Scientist: The target is PRC-barrel domain-containing protein, from Archaea: MAKIAASRIRDRMVVTSQGHEVGLLFDLVADEKTGKLVALVIEPTTEEMRELLLTDREGLVLVPFTALRAIRDFIVVDAKRVPRKVKKVGMFARKERPAG
The starting design is a nanobody: QVQLVESGGGLVQPGGRLRLSCAASGFTFSRAIMQWYRQSPGTERELVAAIHPGGGSTDYGDSVKGRFTISRDNAKTTVYLEMNSLKPEDTATYYCSAVNVRGQYWGRGTQVTVSS

A model of the two together, with the target as the first chain:
């Protein structure tokens, strides 16, 4: 069974299985009792991704660990499990975005 | 403070059904992964079901697929577990869990006992 230190994968690029850039690995969430990983925390690197993906108030994206497909030079996740905002196409959404 | 309060556990006969609820507060519920785990004495805690933010995709443990259904109501900040066709091996303490970017949080649990 292959193992990798968590510090070795911090800031590694996260992509979908279709090759779309999601962002950089910011953190991992683990079950403190069993040590099993439960989620990836990803920092989107482009404004396009920040607008598309469902982010928390810090701009981070929470992806379930079950979305993980591979860890190579990139971390590969299942695109269907990366949470997206449900956007209504329209000018109101853009006018109401916070500066920042 | 994150708070997760489970309810709906109890004693039920084999083949019966229960609905668990977990009322959540202290975090942005709609952006969290919500989960149910269970644990019997002497065993590791195991994932029963998870429901993800956004599109609401779900994961289930193999032993409960087809029998249990997780759902969430973001307006009520509540996650549910509908348990059907209950078996004695489903007897456990069931825990609500929430995952956000800061970590994983746990409720106190509710007991489910399936016995004749």
Structures and outcomes alike are computed, not measured: each call of better or worse rests on how the interface scores in a predicted structure.

Scientist: The first round makes Val99Ile and Val101Ile together, both in CDR3, counting residues straight along the chain. How do they fare?

Colleague: Together they bring a large predicted loss, so the start remains the best design so far. Val99 packs against the target's Val29, Val38 and Leu62, and Val101 against its Val41, Asp56 and Leu62. With both isoleucines, the model no longer places the binder with confidence, leaving no new contacts to read. Perhaps the larger side chains fit poorly, but the pair can't show which one matters.

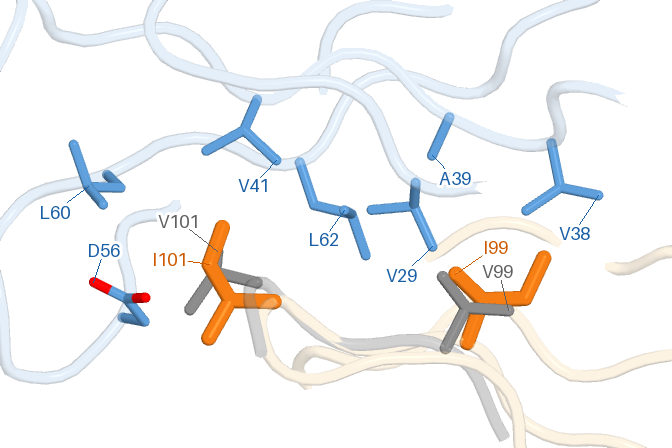
Close-up of Val99Ile and Val101Ile, old side chains gray and new ones orange, near target residues in blue, including Val29, Val38, Val41 and Leu62. Each close-up shows one of several predicted models, with close polar atoms joined by dashes; the text goes by what most predictions agree on, which may be fewer bonds.

Scientist: What about Val101Ile with Gln104Glu, also in CDR3?

Colleague: This pair is predicted to be strongly deleterious, and neither mutation is kept. Gln104 only grazes the target's Val29, Ala30, Asp31 and Val38. Glutamate would bring negative charge near Asp31, a plausible source of repulsion, but the predicted placement is too uncertain to confirm it or to separate the two mutations.

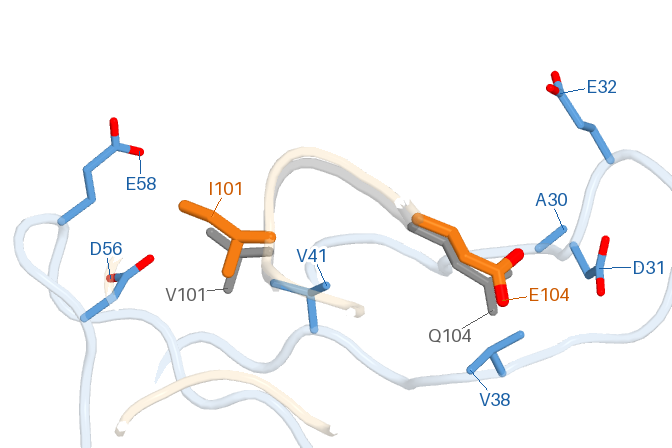
Close-up of Val101Ile and Gln104Glu, with target residues including Asp31, Val38, Val41 and Asp56.

Scientist: And Gly103Trp, alone in CDR3?

Colleague: A large predicted loss, this time from a single mutation. Gly103 lightly touches the target's Val29. Tryptophan is far bulkier, and probably too big for this spot, though the variant has no trustworthy pose in which to see a clash.

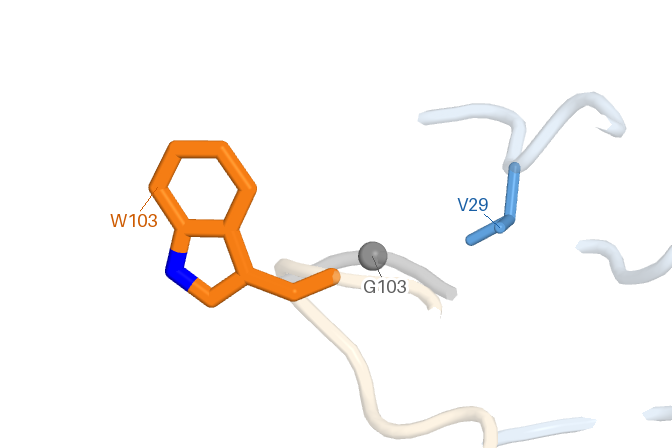
Close-up of Gly103Trp beside the target's Val29.

Scientist: Now Arg31Ser in CDR1 comes with Gln104Glu. What happens?

Colleague: The round ends in a predicted loss, smaller than the earlier ones, and the start still stands. Arg31 packs on the target's Leu54, and its side chain hydrogen-bonds to the backbone of Thr55; Ser31 meets only Asp56. Glu104 now sits against the target's Asp31, like charge facing like, while the binder's framework Arg45 loses its salt bridge to that same aspartate. The charge clash may contribute, but the shares can't be divided.

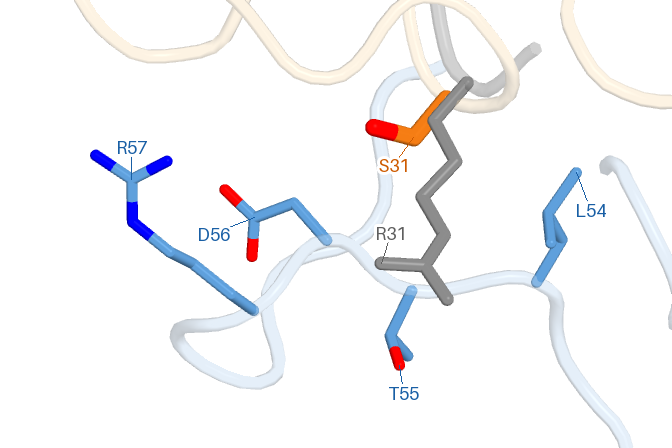
Close-up of Arg31Ser, with the target's Leu54, Thr55, Asp56 and Arg57.

Scientist: In CDR2, how does Asp59Asn do?

Colleague: It is predicted to be strongly deleterious by itself. Asp59 forms a salt bridge with the target's Arg81 and also packs on and hydrogen-bonds to Thr66. Asparagine is similar in size but uncharged, so the missing negative charge is the likely reason. The model finds no dependable placement for the variant.

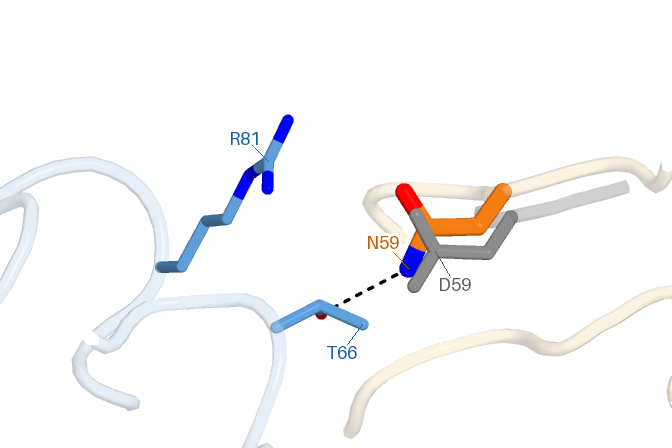
Close-up of Asp59Asn, with the target's Thr66 and Arg81.

Scientist: Also in CDR2, what does Pro53Gln do?

Colleague: It gives a predicted gain, and Gln53 is carried forward in the best design so far. Pro53 packs on the target's Pro83. Gln53 keeps that contact, adds Leu54, and hydrogen-bonds through its side chain to the backbone of Leu62. That polar reach, which proline lacks, probably helps.

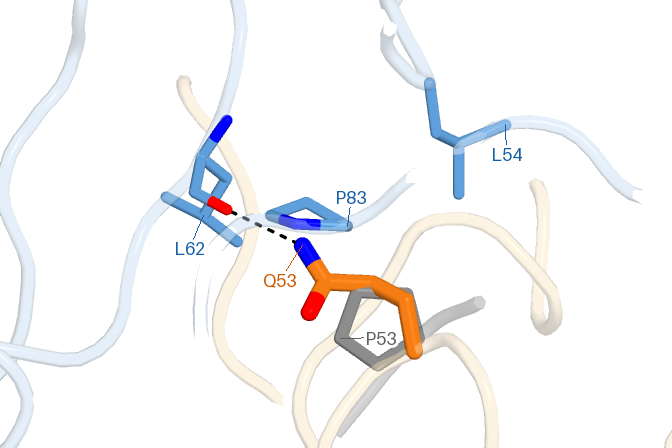
Close-up of Pro53Gln, with the target's Leu54, Leu62 and Pro83.

Scientist: Suppose Gln53Pro is paired with Gln104His?

Colleague: That is a large predicted loss, so Gln53 stays. Pro53 still packs on the target's Leu54 and Pro83 but gives up the hydrogen bond to Leu62. His104 packs on Asp31 and Val38, yet Arg45 loses its salt bridge with Asp31. Losing polar contacts may explain part of this; which mutation costs more is unresolved.

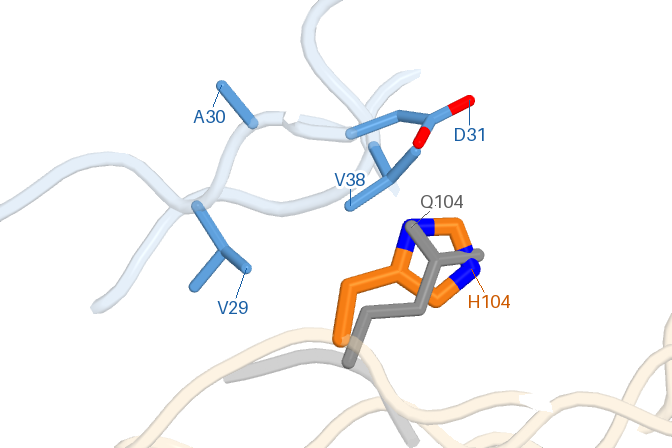
Close-up of Gln104His, with the target's Val29, Ala30, Asp31 and Val38.

Scientist: What of Arg31Pro in CDR1 with Asn100Asp in CDR3?

Colleague: A predicted loss, though not among the largest. Pro31 still packs on the target's Leu54 but drops Arg31's hydrogen bond to the Thr55 backbone. Asp100 grazes Val29 and Leu62 just as Asn100 does. The contacts don't establish whether that lost bond accounts for the result, and the best design so far is unchanged.

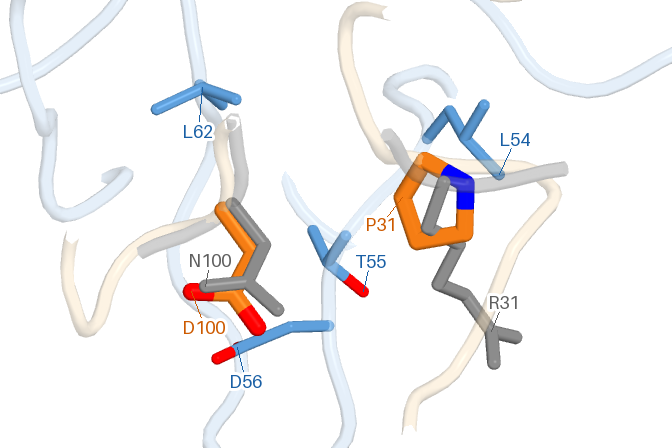
Close-up of Arg31Pro and Asn100Asp, with the target's Leu54, Thr55, Asp56 and Leu62.

Scientist: How about Asp59Leu together with Gly103Tyr?

Colleague: The pair is predicted to be strongly deleterious and is dropped. Leucine cannot replace Asp59's salt bridge to the target's Arg81 or its hydrogen bond to Thr66, which fits the loss seen with Asp59Asn. Tyr103 also puts bulk where glycine only brushes Val29. With no reliable pose, the damage can't be apportioned.

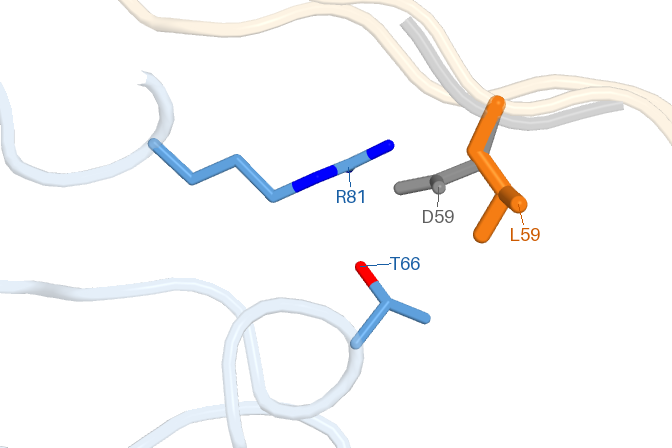
Close-up of Asp59Leu, the variant laid onto the earlier design's pose, with the target's Thr66 and Arg81.

Scientist: And Ile33Met in CDR1 with Gly103Leu in CDR3?

Colleague: Another large predicted loss. Ile33 packs on the target's Leu62 and Pro64. Methionine is also nonpolar but longer and more flexible, while Leu103 again adds bulk in place of glycine. Either could disturb the fit; the model's uncertain placement doesn't say which.

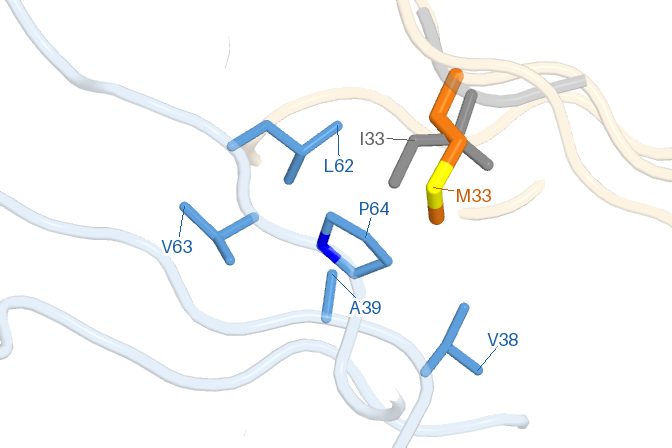
Close-up of Ile33Met, with target residues including Val38, Leu62 and Pro64.

Scientist: In CDR3, what do Val99Leu and Asn100Arg do together?

Colleague: They produce a predicted loss of moderate size, so valine and asparagine remain. Leu99 keeps the target's Val29 and Val38 but trades Leu62 for Ala39. Arg100 grazes Val29 and Leu62, as Asn100 does. The larger leucine may fit less well, though Arg100 can't be cleared of blame.

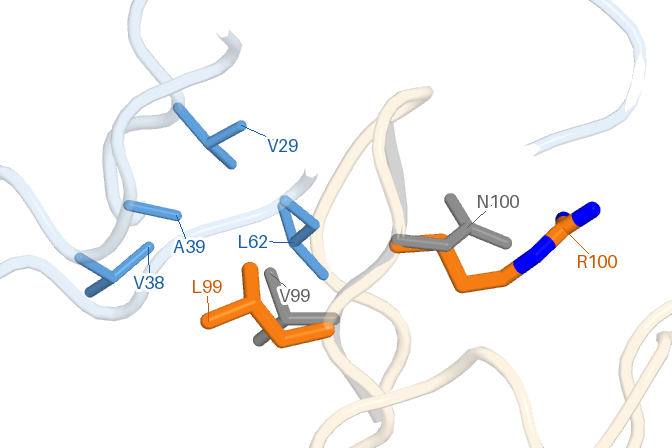
Close-up of Val99Leu and Asn100Arg, with the target's Val29, Val38, Ala39 and Leu62.

Scientist: Then Ser30Val in CDR1 with His52Gln in CDR2?

Colleague: This round brings a predicted gain, and both mutations join the best design so far. His52 packs on the target's Pro64 and Arg81. Gln52 keeps both and adds side-chain hydrogen bonds to Arg81, at its backbone and its side chain. The binder's Ser57 now packs on Arg81 too. Val30 merely brushes Leu54, as Ser30 does. The new hydrogen bonds are a likely reason, but the mutations weren't tested apart.

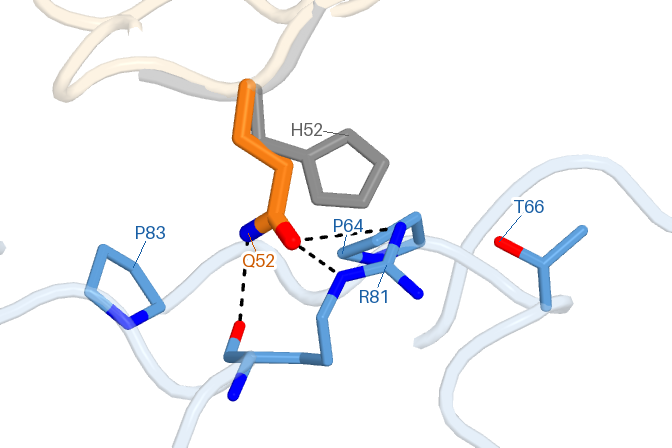
Close-up of His52Gln, with the target's Pro64, Thr66, Arg81 and Pro83.

Scientist: What if the neighbors in CDR2 change together, Gln52Trp and Gln53Leu?

Colleague: They are predicted to be strongly deleterious, and both glutamines stay. Gln52 bonds to the target's Arg81, and Gln53 to the Leu62 backbone. Leucine's side chain can't hydrogen-bond, and tryptophan is much bulkier, so lost polar contacts and crowding are both plausible. No confident arrangement emerges to tell them apart.

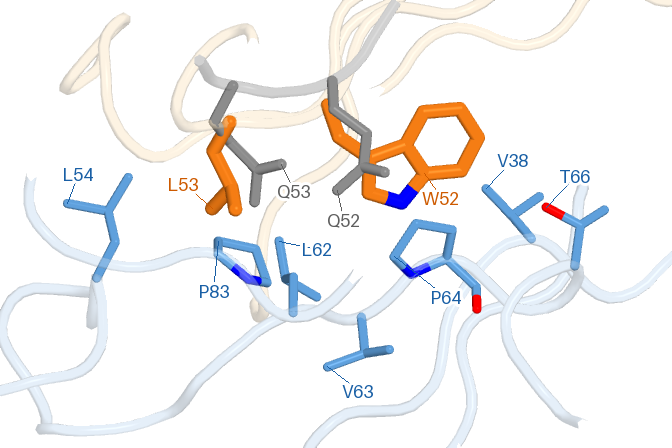
Close-up of Gln52Trp and Gln53Leu, with target residues including Leu54, Leu62, Pro64 and Pro83.

Scientist: How does Val101Met fare on its own in CDR3?

Colleague: It causes a large predicted loss. In the best design so far, Val101 packs on the target's Val41, Asp56, Leu60 and Leu62. Methionine is nonpolar too, so its greater length is the likelier problem, but the variant's pose is too doubtful to inspect.

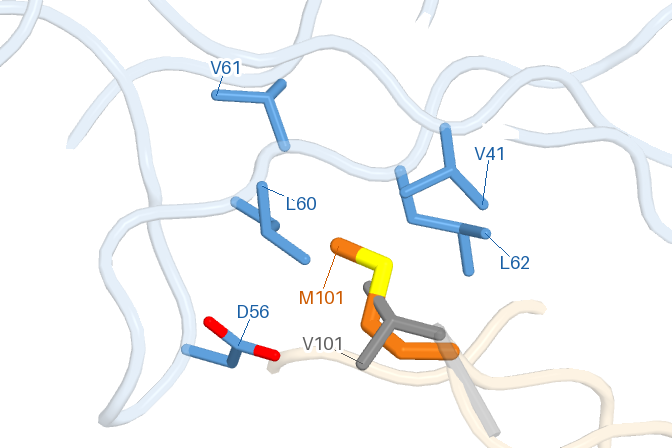
Close-up of Val101Met, with target residues including Val41, Asp56, Leu60 and Leu62.

Scientist: And Ile33Val with Gly103Asn?

Colleague: The outcome is a large predicted loss, and neither is adopted. Val33 is slightly smaller than isoleucine and may fill the space by the target's Leu62 and Pro64 less well. Asn103 adds a polar side chain beside Val29. Without a reliable pose, the two effects stay entangled.

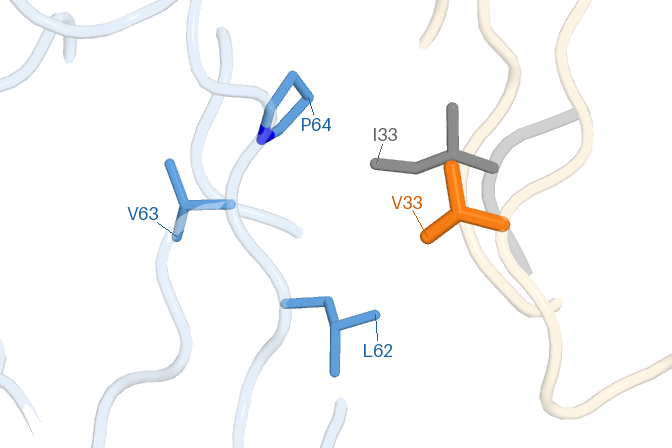
Close-up of Ile33Val, with the target's Leu62, Val63 and Pro64.

Scientist: Gln53Pro now appears alone. What does that show?

Colleague: On its own it is predicted to be strongly deleterious, so Gln53 matters in this design. Pro53 keeps the target's Pro83 but loses Leu54 and the hydrogen bond to Leu62's backbone. Nearby, Gln52 loses Pro64 and its bond to the Arg81 side chain, and Val101 loses Leu62. Proline's inability to make that side-chain hydrogen bond is a likely cause.

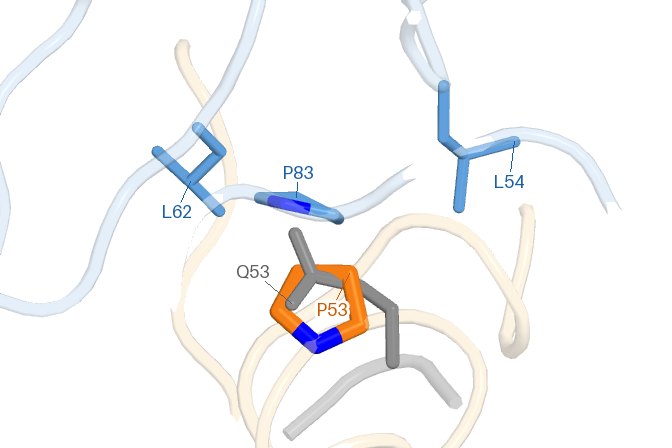
Close-up of Gln53Pro, with the target's Leu54, Leu62 and Pro83.

Scientist: What about Arg31Leu in CDR1 with Ser57Pro in CDR2?

Colleague: Together they yield a predicted gain, and both are carried forward. Leu31 packs on the target's Leu54 and Asp56, giving up Arg31's hydrogen bond to Thr55. Pro57 packs on Arg81, as Ser57 does. Leucine's nonpolar match with Leu54 may help, but the credit remains shared.

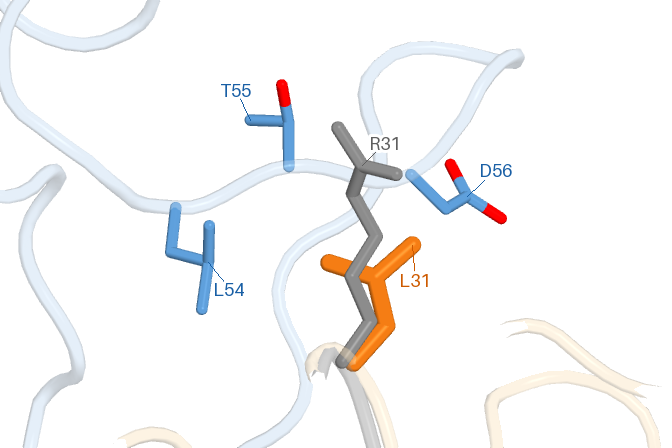
Close-up of Arg31Leu, with the target's Leu54, Thr55 and Asp56.

Scientist: And Leu31Phe with Gln53Tyr?

Colleague: A large predicted loss follows, and neither is kept. Phe31 leaves the target's Leu54 for Thr55 and keeps Asp56. Tyr53 retains the hydrogen bond to Leu62's backbone and gains one to Leu54's, yet Gln52 loses its packing on Pro64 and Arg81 and its bond to the Arg81 side chain. The bulkier aromatics may disturb this neighborhood, but their effects aren't separated.

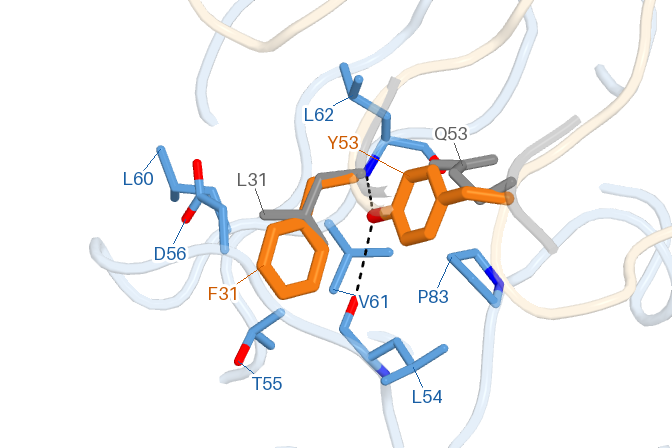
Close-up of Leu31Phe and Gln53Tyr, with target residues including Leu54, Thr55, Asp56, Leu62 and Pro83.

Scientist: That was the last round. Which design is the overall best?

Colleague: The one carrying Ser30Val, Arg31Leu, His52Gln, Pro53Gln and Ser57Pro, a large predicted gain over the start: QVQLVESGGGLVQPGGRLRLSCAASGFTFVLAIMQWYRQSPGTERELVAAIQQGGGPTDYGDSVKGRFTISRDNAKTTVYLEMNSLKPEDTATYYCSAVNVRGQYWGRGTQVTVSS

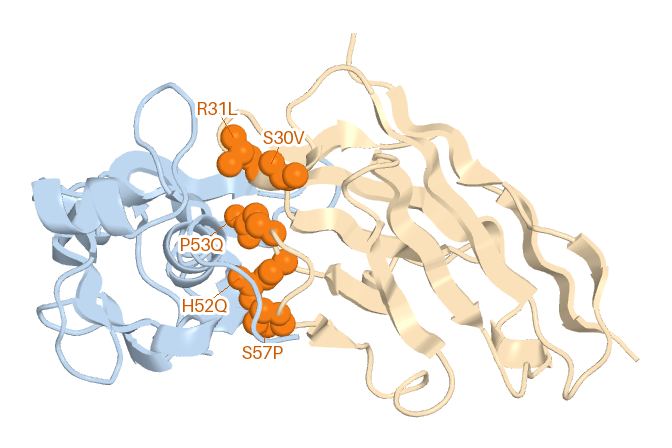
The whole final complex, target pale blue and binder pale orange, with the side chains that differ from the start as orange spheres.

Scientist: So what does this target want from a binder?

Colleague: The predictions favor a compact nonpolar core with polar contacts around it. In CDR3, Val99 and Val101 face the target's Val29, Val38, Val41 and Leu62; every larger replacement tried there came with a loss, though only Val101Met was tested alone. Ile33 suits Leu62 and Pro64, but its replacements always came with a change at Gly103. Keeping that glycine is favored: tryptophan fails alone, and tyrosine, leucine and asparagine fail in pairs.

In CDR2, the predictions favor a negative charge at Asp59 for Arg81, and glutamine at 53 for the Leu62 backbone. Gln52 looks useful against Arg81, though it arrived with Val30. Leucine at 31 seems to suit Leu54, with Pro57 sharing the credit. Arg45 pairs with Asp31, so added negative charge at 104 is best avoided, a caution drawn only from paired mutations. Also best avoided are proline at 53 and, more tentatively, large aromatics at 31, 52 and 53.